Antibody Fv designs against a Tahibacter antitoxin

The target is an MbcA/ParS/Xre antitoxin family protein from Tahibacter, possibly a single domain of it: MSAPPHQSNSAVLADLARQARTARGELQAAQEAFARRALTLYESLRIIDDSLVQLATHVLGNSVIASTWLCSRNHHLSQRTPLEVLMVGDREAVVNELMRLEHGVY

The starting Fv, with its heavy chain (HC) and light chain (LC) each numbered sequentially, is: VH: EVQLVQSGAEVKKPGSSVKVSCKASGYDIDDGQIHWVRQAPGQSLEWIGYIFQFIDLNDYNQKFKNRATLTVDNPTNTAYMELSSLRSEDTAFYYCVNFRSGPDYWGQGTLVTVSS VL: DIQLTQSPSTLSASVGDRVTITCRASESITESGENYLTWFQQKPGKAPKLLMYAASKLASGVPSRFSGSGSGTEFTLTISSLQPDDFATYYCQQSYNFPYSFGQGTKVEVK

A model of the two together, with the target as the first chain:
Amino acid sequence: MSAPPHQSNSAVLADLARQARTARGELQAAQEAFARRALTLYESLRIIDDSLVQLATHVLGNSVIASTWLCSRNHHLSQRTPLEVLMVGDREAVVNELMRLEHGVY
Amino acid sequence: EVQLVQSGAEVKKPGSSVKVSCKASGYDIDDGQIHWVRQAPGQSLEWIGYIFQFIDLNDYNQKFKNRATLTVDNPTNTAYMELSSLRSEDTAFYYCVNFRSGPDYWGQGTLVTVSS
Amino acid sequence: DIQLTQSPSTLSASVGDRVTITCRASESITESGENYLTWFQQKPGKAPKLLMYAASKLASGVPSRFSGSGSGTEFTLTISSLQPDDFATYYCQQSYNFPYSFGQGTKVEVK
């Protein structure tokens, strides 16, 4: 620093902090929208495959967590989502993953 | 065998922060949910929030949303709860919990005392 | 938010007594036949210990004198024949919706 322009550096950092808070707020809103969409899809899946939905909810604790899990990439499923795996007909792979999670690290 | 071992007791001044650790053994902490619960002396339990790092999901009781931060460090298999802007009413035992369908595992608790 | 209210708050009992503890939820915590109600036992100076999950399922290593029942908004924990090891505080907890919540506790103490 060639001079002590503390006020200008402080003002820039304050503005960046405000922008960061705004960006975090937008991210949170998007995450909440995703969770609501996932839960809507989960309720639709319940109509098609109630026993799978019951298992997932039981293993993962509640529908909010289970619906998000269904729509999230899973490295045990080769980075596919459980929903994508169901779409290609491999229900057994999804059930096996849920059984692994239920038993934990046994 | 699954175990959750927490860091030791802390004495903090109002306005400061505390970071409690919870080391898991017997399972991969990334594959499970870690919840945090507190209990003020002589009172009931209060849920703080959870983290499920595997699917990058967390949530907080709204009471703590602006002051609590839950994280996981995969290399050390350790979860952390950081609580900032401490007040005397934050004095409590803090527990990490692996809530499961079936066996739940609780850490031994960490007493955090907030006093001047 | 879902509030849980336990009754009684304190219970004096003798070894051999049948003990019943009630937990009432402010709204239903049952969905698709699954009850999102857990019971914990806590002794002084110790972390809570899981007793029962899904309202009626016994946790591993818990004696069969413990049983649970109920659905919707009303649940009970029963100890068929109280033993010295059972003097403790008991909490119900719901995991149906966030934030998770706990009952205020029921202390079972020696008469």

All structures and effects on binding described here are computed predictions, not laboratory measurements.

The first design changes HC Tyr27 to Lys and HC Arg100 to Trp. The tyrosine rests against target Val105, and the arginine hydrogen bonds to the backbone of target Leu101. The pair ranks lower than the starting design, which remains the baseline. Neither new side chain can be placed reliably, so contacts offer no explanation.

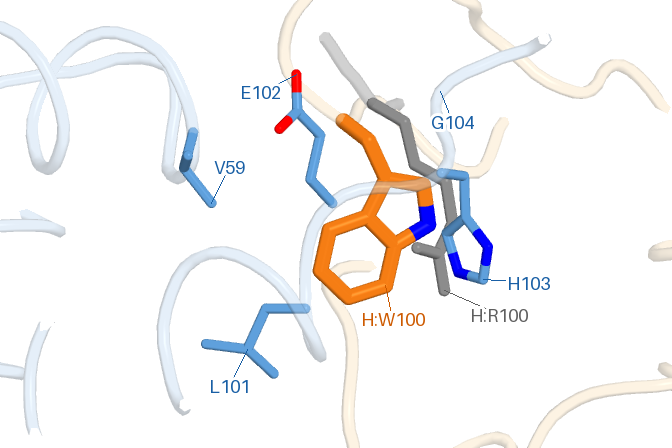
HC Arg100 to Trp near target Leu101 and Glu102, with the old side chain in gray, the new one in orange and target residues in blue. Throughout, dashed lines are the polar contacts of just the one model drawn; the text counts only contacts that most of the models share.

The next design combines HC Leu57 to Ile with HC Arg100 to Glu, replacing residues that touch target Thr68 and the target Leu101 backbone, respectively. It is predicted to bind more weakly and is set aside. Its pose is uncertain, though one plausible cost is that glutamate cannot donate a hydrogen bond as arginine does.

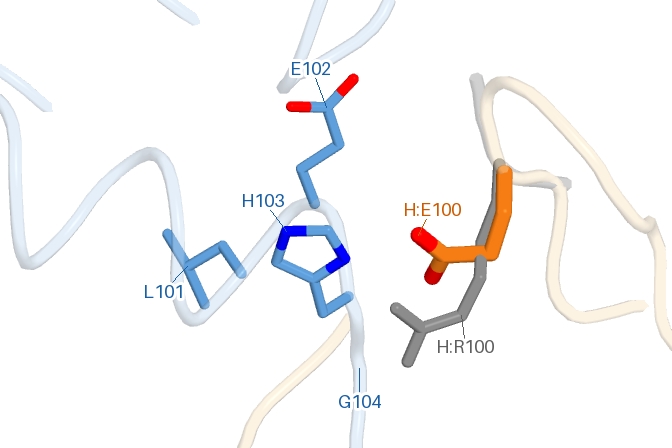
HC Arg100 to Glu, laid onto the baseline pose, near target Leu101, Glu102 and His103.

HC Gly32 to Leu comes with HC Phe54 to Met. The glycine has no lasting target contact, while the phenylalanine lies against target Asn74, His75 and His76. This design is expected to be a much stronger binder, and both edits enter the baseline. HC Met54 now packs against target Leu101, as does HC Asp31, and HC Tyr27 gains target His103 and Gly104. Flexible methionine may reach the nonpolar helix surface more easily than a rigid ring. HC Leu32 makes no steady contact but could reshape its loop, so the credit cannot be divided.

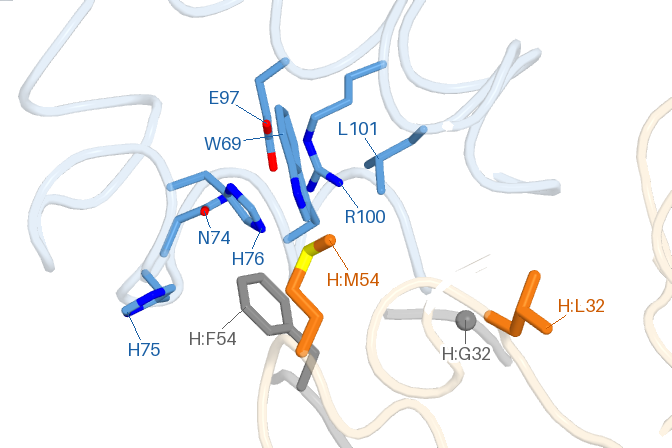
HC Phe54 to Met and HC Gly32 to Leu, with target Asn74, His75, His76 and Leu101.

On this baseline, HC Asp31 to Glu is paired with HC Ile55 to Leu. The aspartate forms a salt bridge with target Arg100 and touches target Leu101; the isoleucine sits on target Trp69 and Ser72. Together the edits are expected to hurt, and neither is kept. HC Glu31 holds the bridge but leaves target Leu101, and HC Leu55 trades target Ser72 for Thr68. LC contacts with target Asn62, Ser63 and Val64 are also lost, suggesting that small shape changes disturb the fit across the interface.

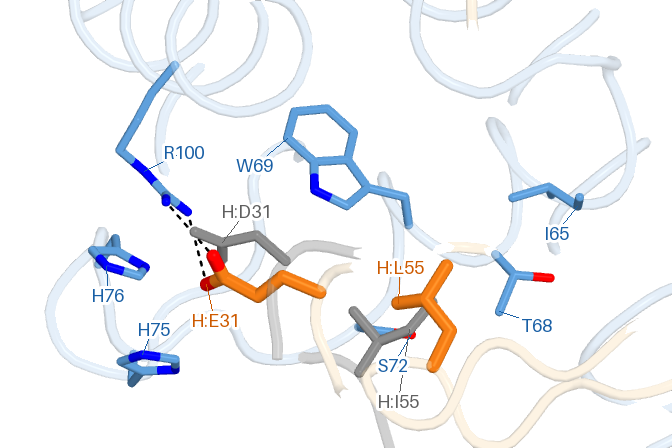
HC Ile55 to Leu and HC Asp31 to Glu, with target Thr68, Trp69, Ser72 and Arg100.

Another design takes HC Asp31 to Ser and HC Phe52 to Leu, replacing the salt bridge partner of target Arg100 and a ring lying on target Leu60 and Ile65. Predicted binding is about unchanged, so the baseline stays. HC Leu52 loses steady contact, but HC Ser31 hydrogen bonds to target His76 and Arg100. HC Asp30 also bonds to target His76, and HC Tyr27 to the backbone of target Arg100 and Leu101. These polar gains may offset the lost packing.

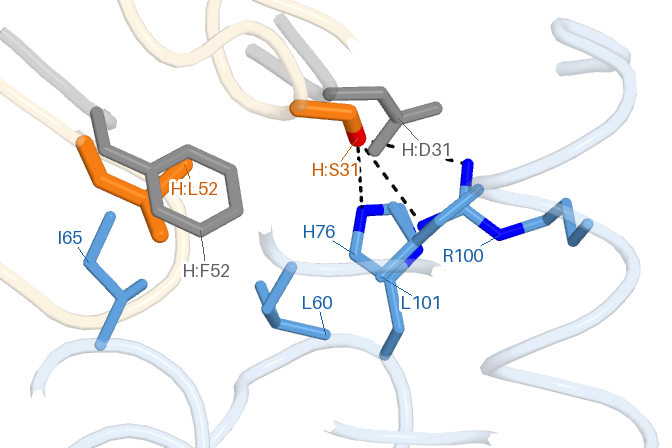
HC Asp31 to Ser and HC Phe52 to Leu, with target Leu60, Ile65, His76 and Arg100.

HC Arg100 to Phe is tried with LC Tyr96 to Phe. In the baseline, the arginine bonds to the backbone of target Leu101 and Glu102 and pairs with that glutamate's charge; the tyrosine only grazes target Asn62 and Val64. The combination ranks far lower and is dropped. HC Phe100 merely leans on target Leu101, the pose shifts, and LC hydrogen bonds to target Arg46 and Ser63 disappear. Loss of the arginine's polar anchoring is the likelier cause, although the edits are not separated.

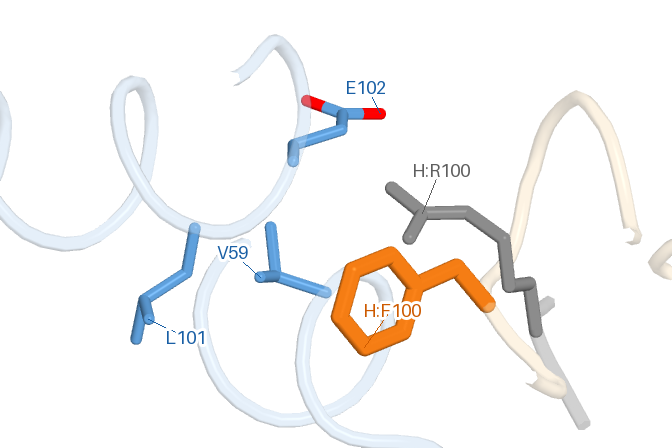
HC Arg100 to Phe beside target Val59, Leu101 and Glu102.

Next come HC Met54 to Phe and LC Glu31 to Leu. The methionine touches target Leu101, and the glutamate hydrogen bonds to target Ser63 while sitting near the like charge of target Glu43. The result is computed to be strongly unfavorable, leaving the baseline in place. HC Phe54 lies against target Trp69 and Asn74 through His76, and LC Leu31 meets target Arg46. Giving up methionine's packing and glutamate's hydrogen bond probably outweighs any relief from repulsion.

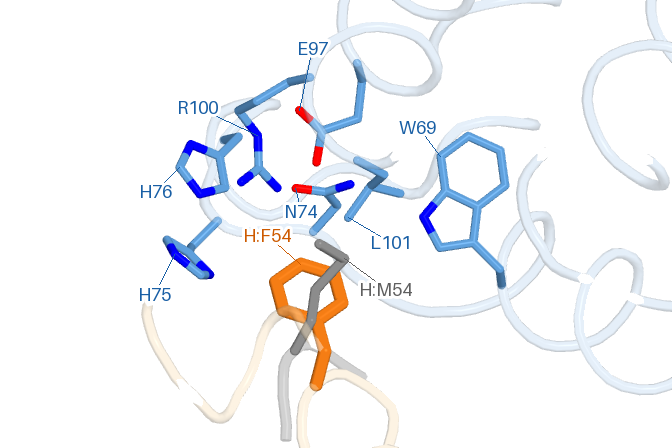
HC Met54 to Phe among target Trp69, Asn74, His75, His76 and Leu101.

HC Arg100 to Met, at the polar link to target Leu101 and Glu102, accompanies LC Asn97 to Leu, at a position that brushes target Asn62 and Val64. This design is expected to be a weaker binder and is not adopted. HC Met100 rests on target Leu101, LC Leu97 finds no stable partner, and LC hydrogen bonds to target Asn62 and Ser63 go. Added contacts, including HC Ser101 with target Val59, apparently cannot replace the missing salt bridge and hydrogen bonds.

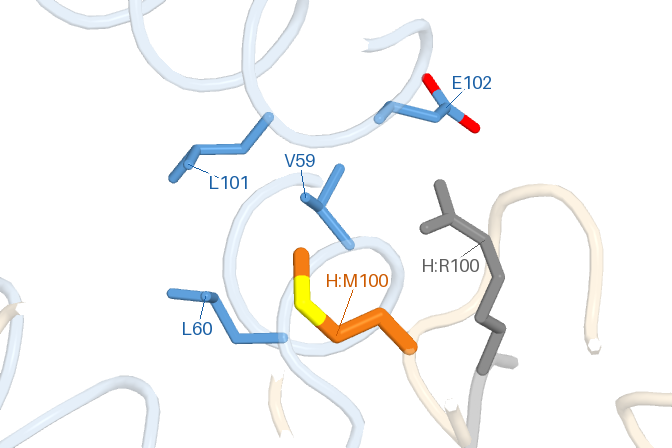
HC Arg100 to Met with target Val59, Leu60, Leu101 and Glu102.

LC Ser32 to Gly and LC Tyr36 to Phe each remove a hydroxyl. The serine hydrogen bonds to target Arg46, and the tyrosine contacts target Thr57 and Asn62. The design ranks about level with the baseline, which is retained. LC Gly32 just skims target Gln54, while LC Phe36 still covers target Thr57. Both hydroxyls seem dispensable, perhaps because water readily replaces them.

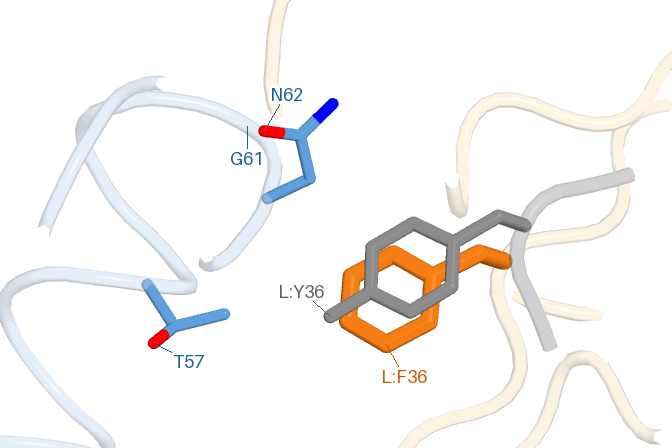
LC Tyr36 to Phe near target Thr57, Gly61 and Asn62.

LC Glu31 to Arg reverses a charge beside target Glu43 and Ser63, while LC Phe98 to Leu replaces a ring on target Val64 and Ile65. These edits are predicted to weaken binding and are discarded. LC Arg31 lies along target Leu39 and Ser63 without forming a salt bridge. LC Leu98 has no lasting contact, and HC Phe52 moves from target Ile65 to Trp69. Poorer coverage of the nonpolar patch around target Ile65 may be responsible.

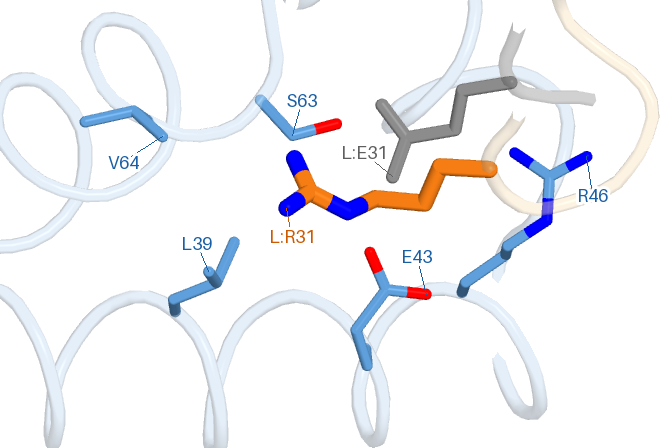
LC Glu31 to Arg with target Leu39, Glu43, Arg46 and Ser63.

HC Gln33 to Glu is combined with HC Arg100 to Val. The glutamine bonds to the backbone of target Leu60 and touches target Ile65; the arginine holds target Leu101 and Glu102. The design is predicted to bind much more weakly, and the baseline stands. HC Glu33 keeps only target Ile65, and HC Val100 scarcely reaches target Val59 and Leu101. A charge beside nonpolar residues may compound the loss of the arginine.

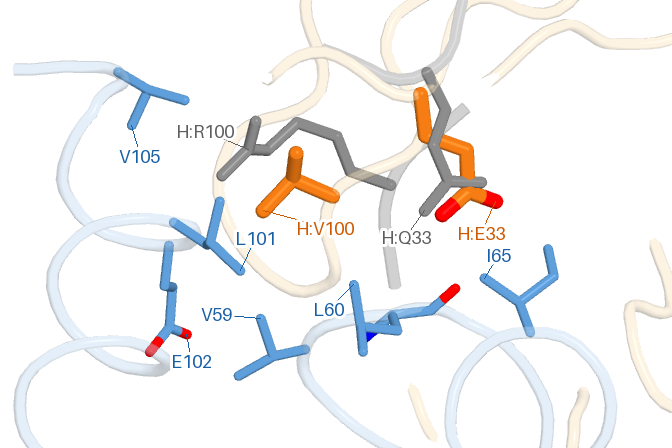
HC Arg100 to Val and HC Gln33 to Glu, with target Leu60, Ile65, Leu101 and Glu102.

HC Ile55 to Leu is now paired with LC Glu31 to Asp. The isoleucine contacts target Trp69 and Ser72, and the glutamate bonds to target Ser63. This pair ranks lower and is not carried forward. LC Asp31 forms a salt bridge with target Arg46 instead, still close to target Glu43. HC Leu55 again exchanges target Ser72 for Thr68, and LC contacts with target Asn62 and Val64 again vanish. The repetition hints that isoleucine's branching suits this helix better.

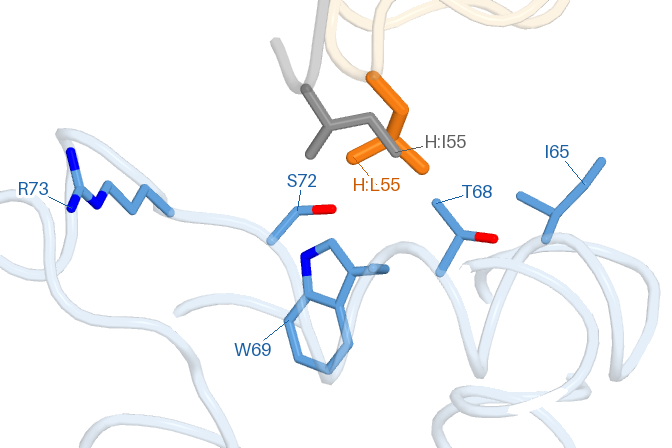
HC Ile55 to Leu against target Thr68, Trp69 and Ser72.

HC Met54 to Phe and HC Ile55 to Val alter neighbors, the first touching target Leu101 and the second target Trp69 and Ser72. They are expected to hurt greatly, and neither is retained. No dependable pose emerges to explain this, but both designs restoring HC Phe54 fall far, which suggests a preference for methionine.

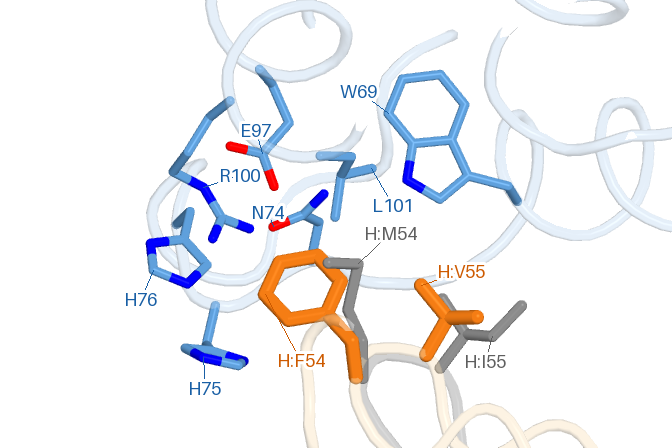
HC Met54 to Phe and HC Ile55 to Val, with target Trp69, His76 and Leu101.

HC Gln33 to Ile comes with LC Tyr96 to Leu. The glutamine engages the target Leu60 backbone and target Ile65, while the tyrosine lightly touches target Asn62 and Val64. This design is predicted to bind more tightly and becomes the baseline. HC Ile33 gives up the hydrogen bond and packs against both target Leu60 and Ile65; LC Leu96 remains marginal. HC Phe52 gains target Trp69, HC Ile55 gains target Thr68, and LC Phe98 gains target Asn62. A better nonpolar match at HC position 33 is a reasonable explanation, though the LC edit may contribute.

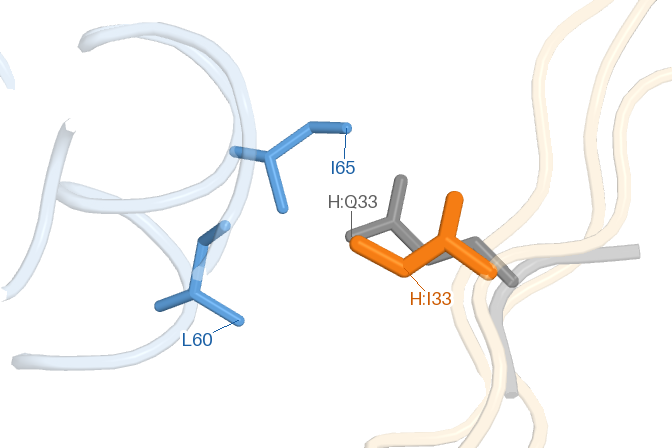
HC Gln33 to Ile beside target Leu60 and Ile65.

HC Asp30 to Tyr and HC Pro103 to Ile change residues with no persistent target contact. Their joint effect is computed to be roughly neutral, and the baseline is kept. HC Tyr30 only grazes target His75, HC Ile103 finds no steady partner, and HC Phe52 loses target Trp69. Both positions are probably too peripheral to matter much.

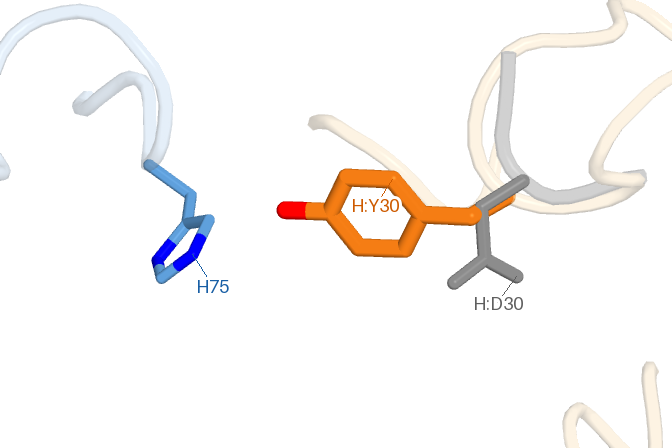
HC Asp30 to Tyr near target His75.

The best design overall carries HC Gly32 to Leu, HC Gln33 to Ile, HC Phe54 to Met and LC Tyr96 to Leu. It ranks far higher than the start, and its interface is predicted with confidence. Its sequence is: VH: EVQLVQSGAEVKKPGSSVKVSCKASGYDIDDLIIHWVRQAPGQSLEWIGYIFQMIDLNDYNQKFKNRATLTVDNPTNTAYMELSSLRSEDTAFYYCVNFRSGPDYWGQGTLVTVSS VL: DIQLTQSPSTLSASVGDRVTITCRASESITESGENYLTWFQQKPGKAPKLLMYAASKLASGVPSRFSGSGSGTEFTLTISSLQPDDFATYYCQQSLNFPYSFGQGTKVEVK

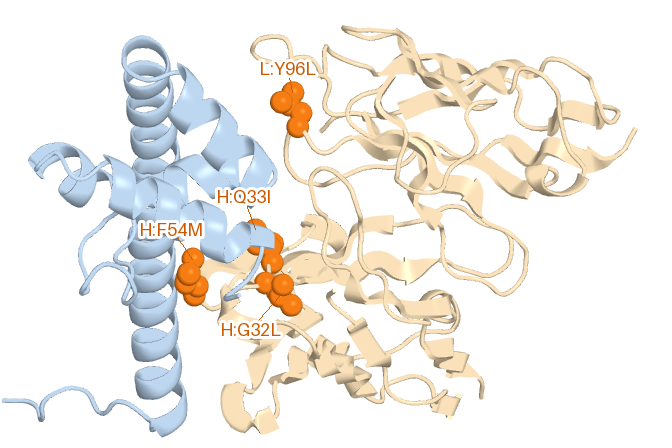
The whole final complex, with the target in pale blue, the binder in pale orange and side chains that differ from the start as orange spheres.

The predictions favor a closely fitted nonpolar center. HC Ile33, HC Tyr50, HC Phe52 and LC Phe98 surround target Ile65, with the group extending to target Leu60 and Val64. Branched HC Ile55 covers target Thr68, Trp69 and Ser72, and flexible HC Met54, introduced alongside HC Leu32, reaches target Leu101. Around this center they favor polar anchors, above all the long, positive HC Arg100 at target Glu102. HC position 31 suits a short polar partner for target Arg100, and LC Glu31 serves target Arg46 and Ser63 despite the nearby like charge.

The predictions argue against replacing HC Arg100 with nonpolar or acidic residues, and against phenylalanine at HC position 54, leucine or valine at HC position 55, and glutamate at HC positions 31 or 33. They also disfavor designs that replace LC Glu31 or shrink LC Phe98. HC positions 30 and 103 and LC positions 32 and 36 appear more tolerant. Because every edit comes paired with another, each preference at a single position remains an inference.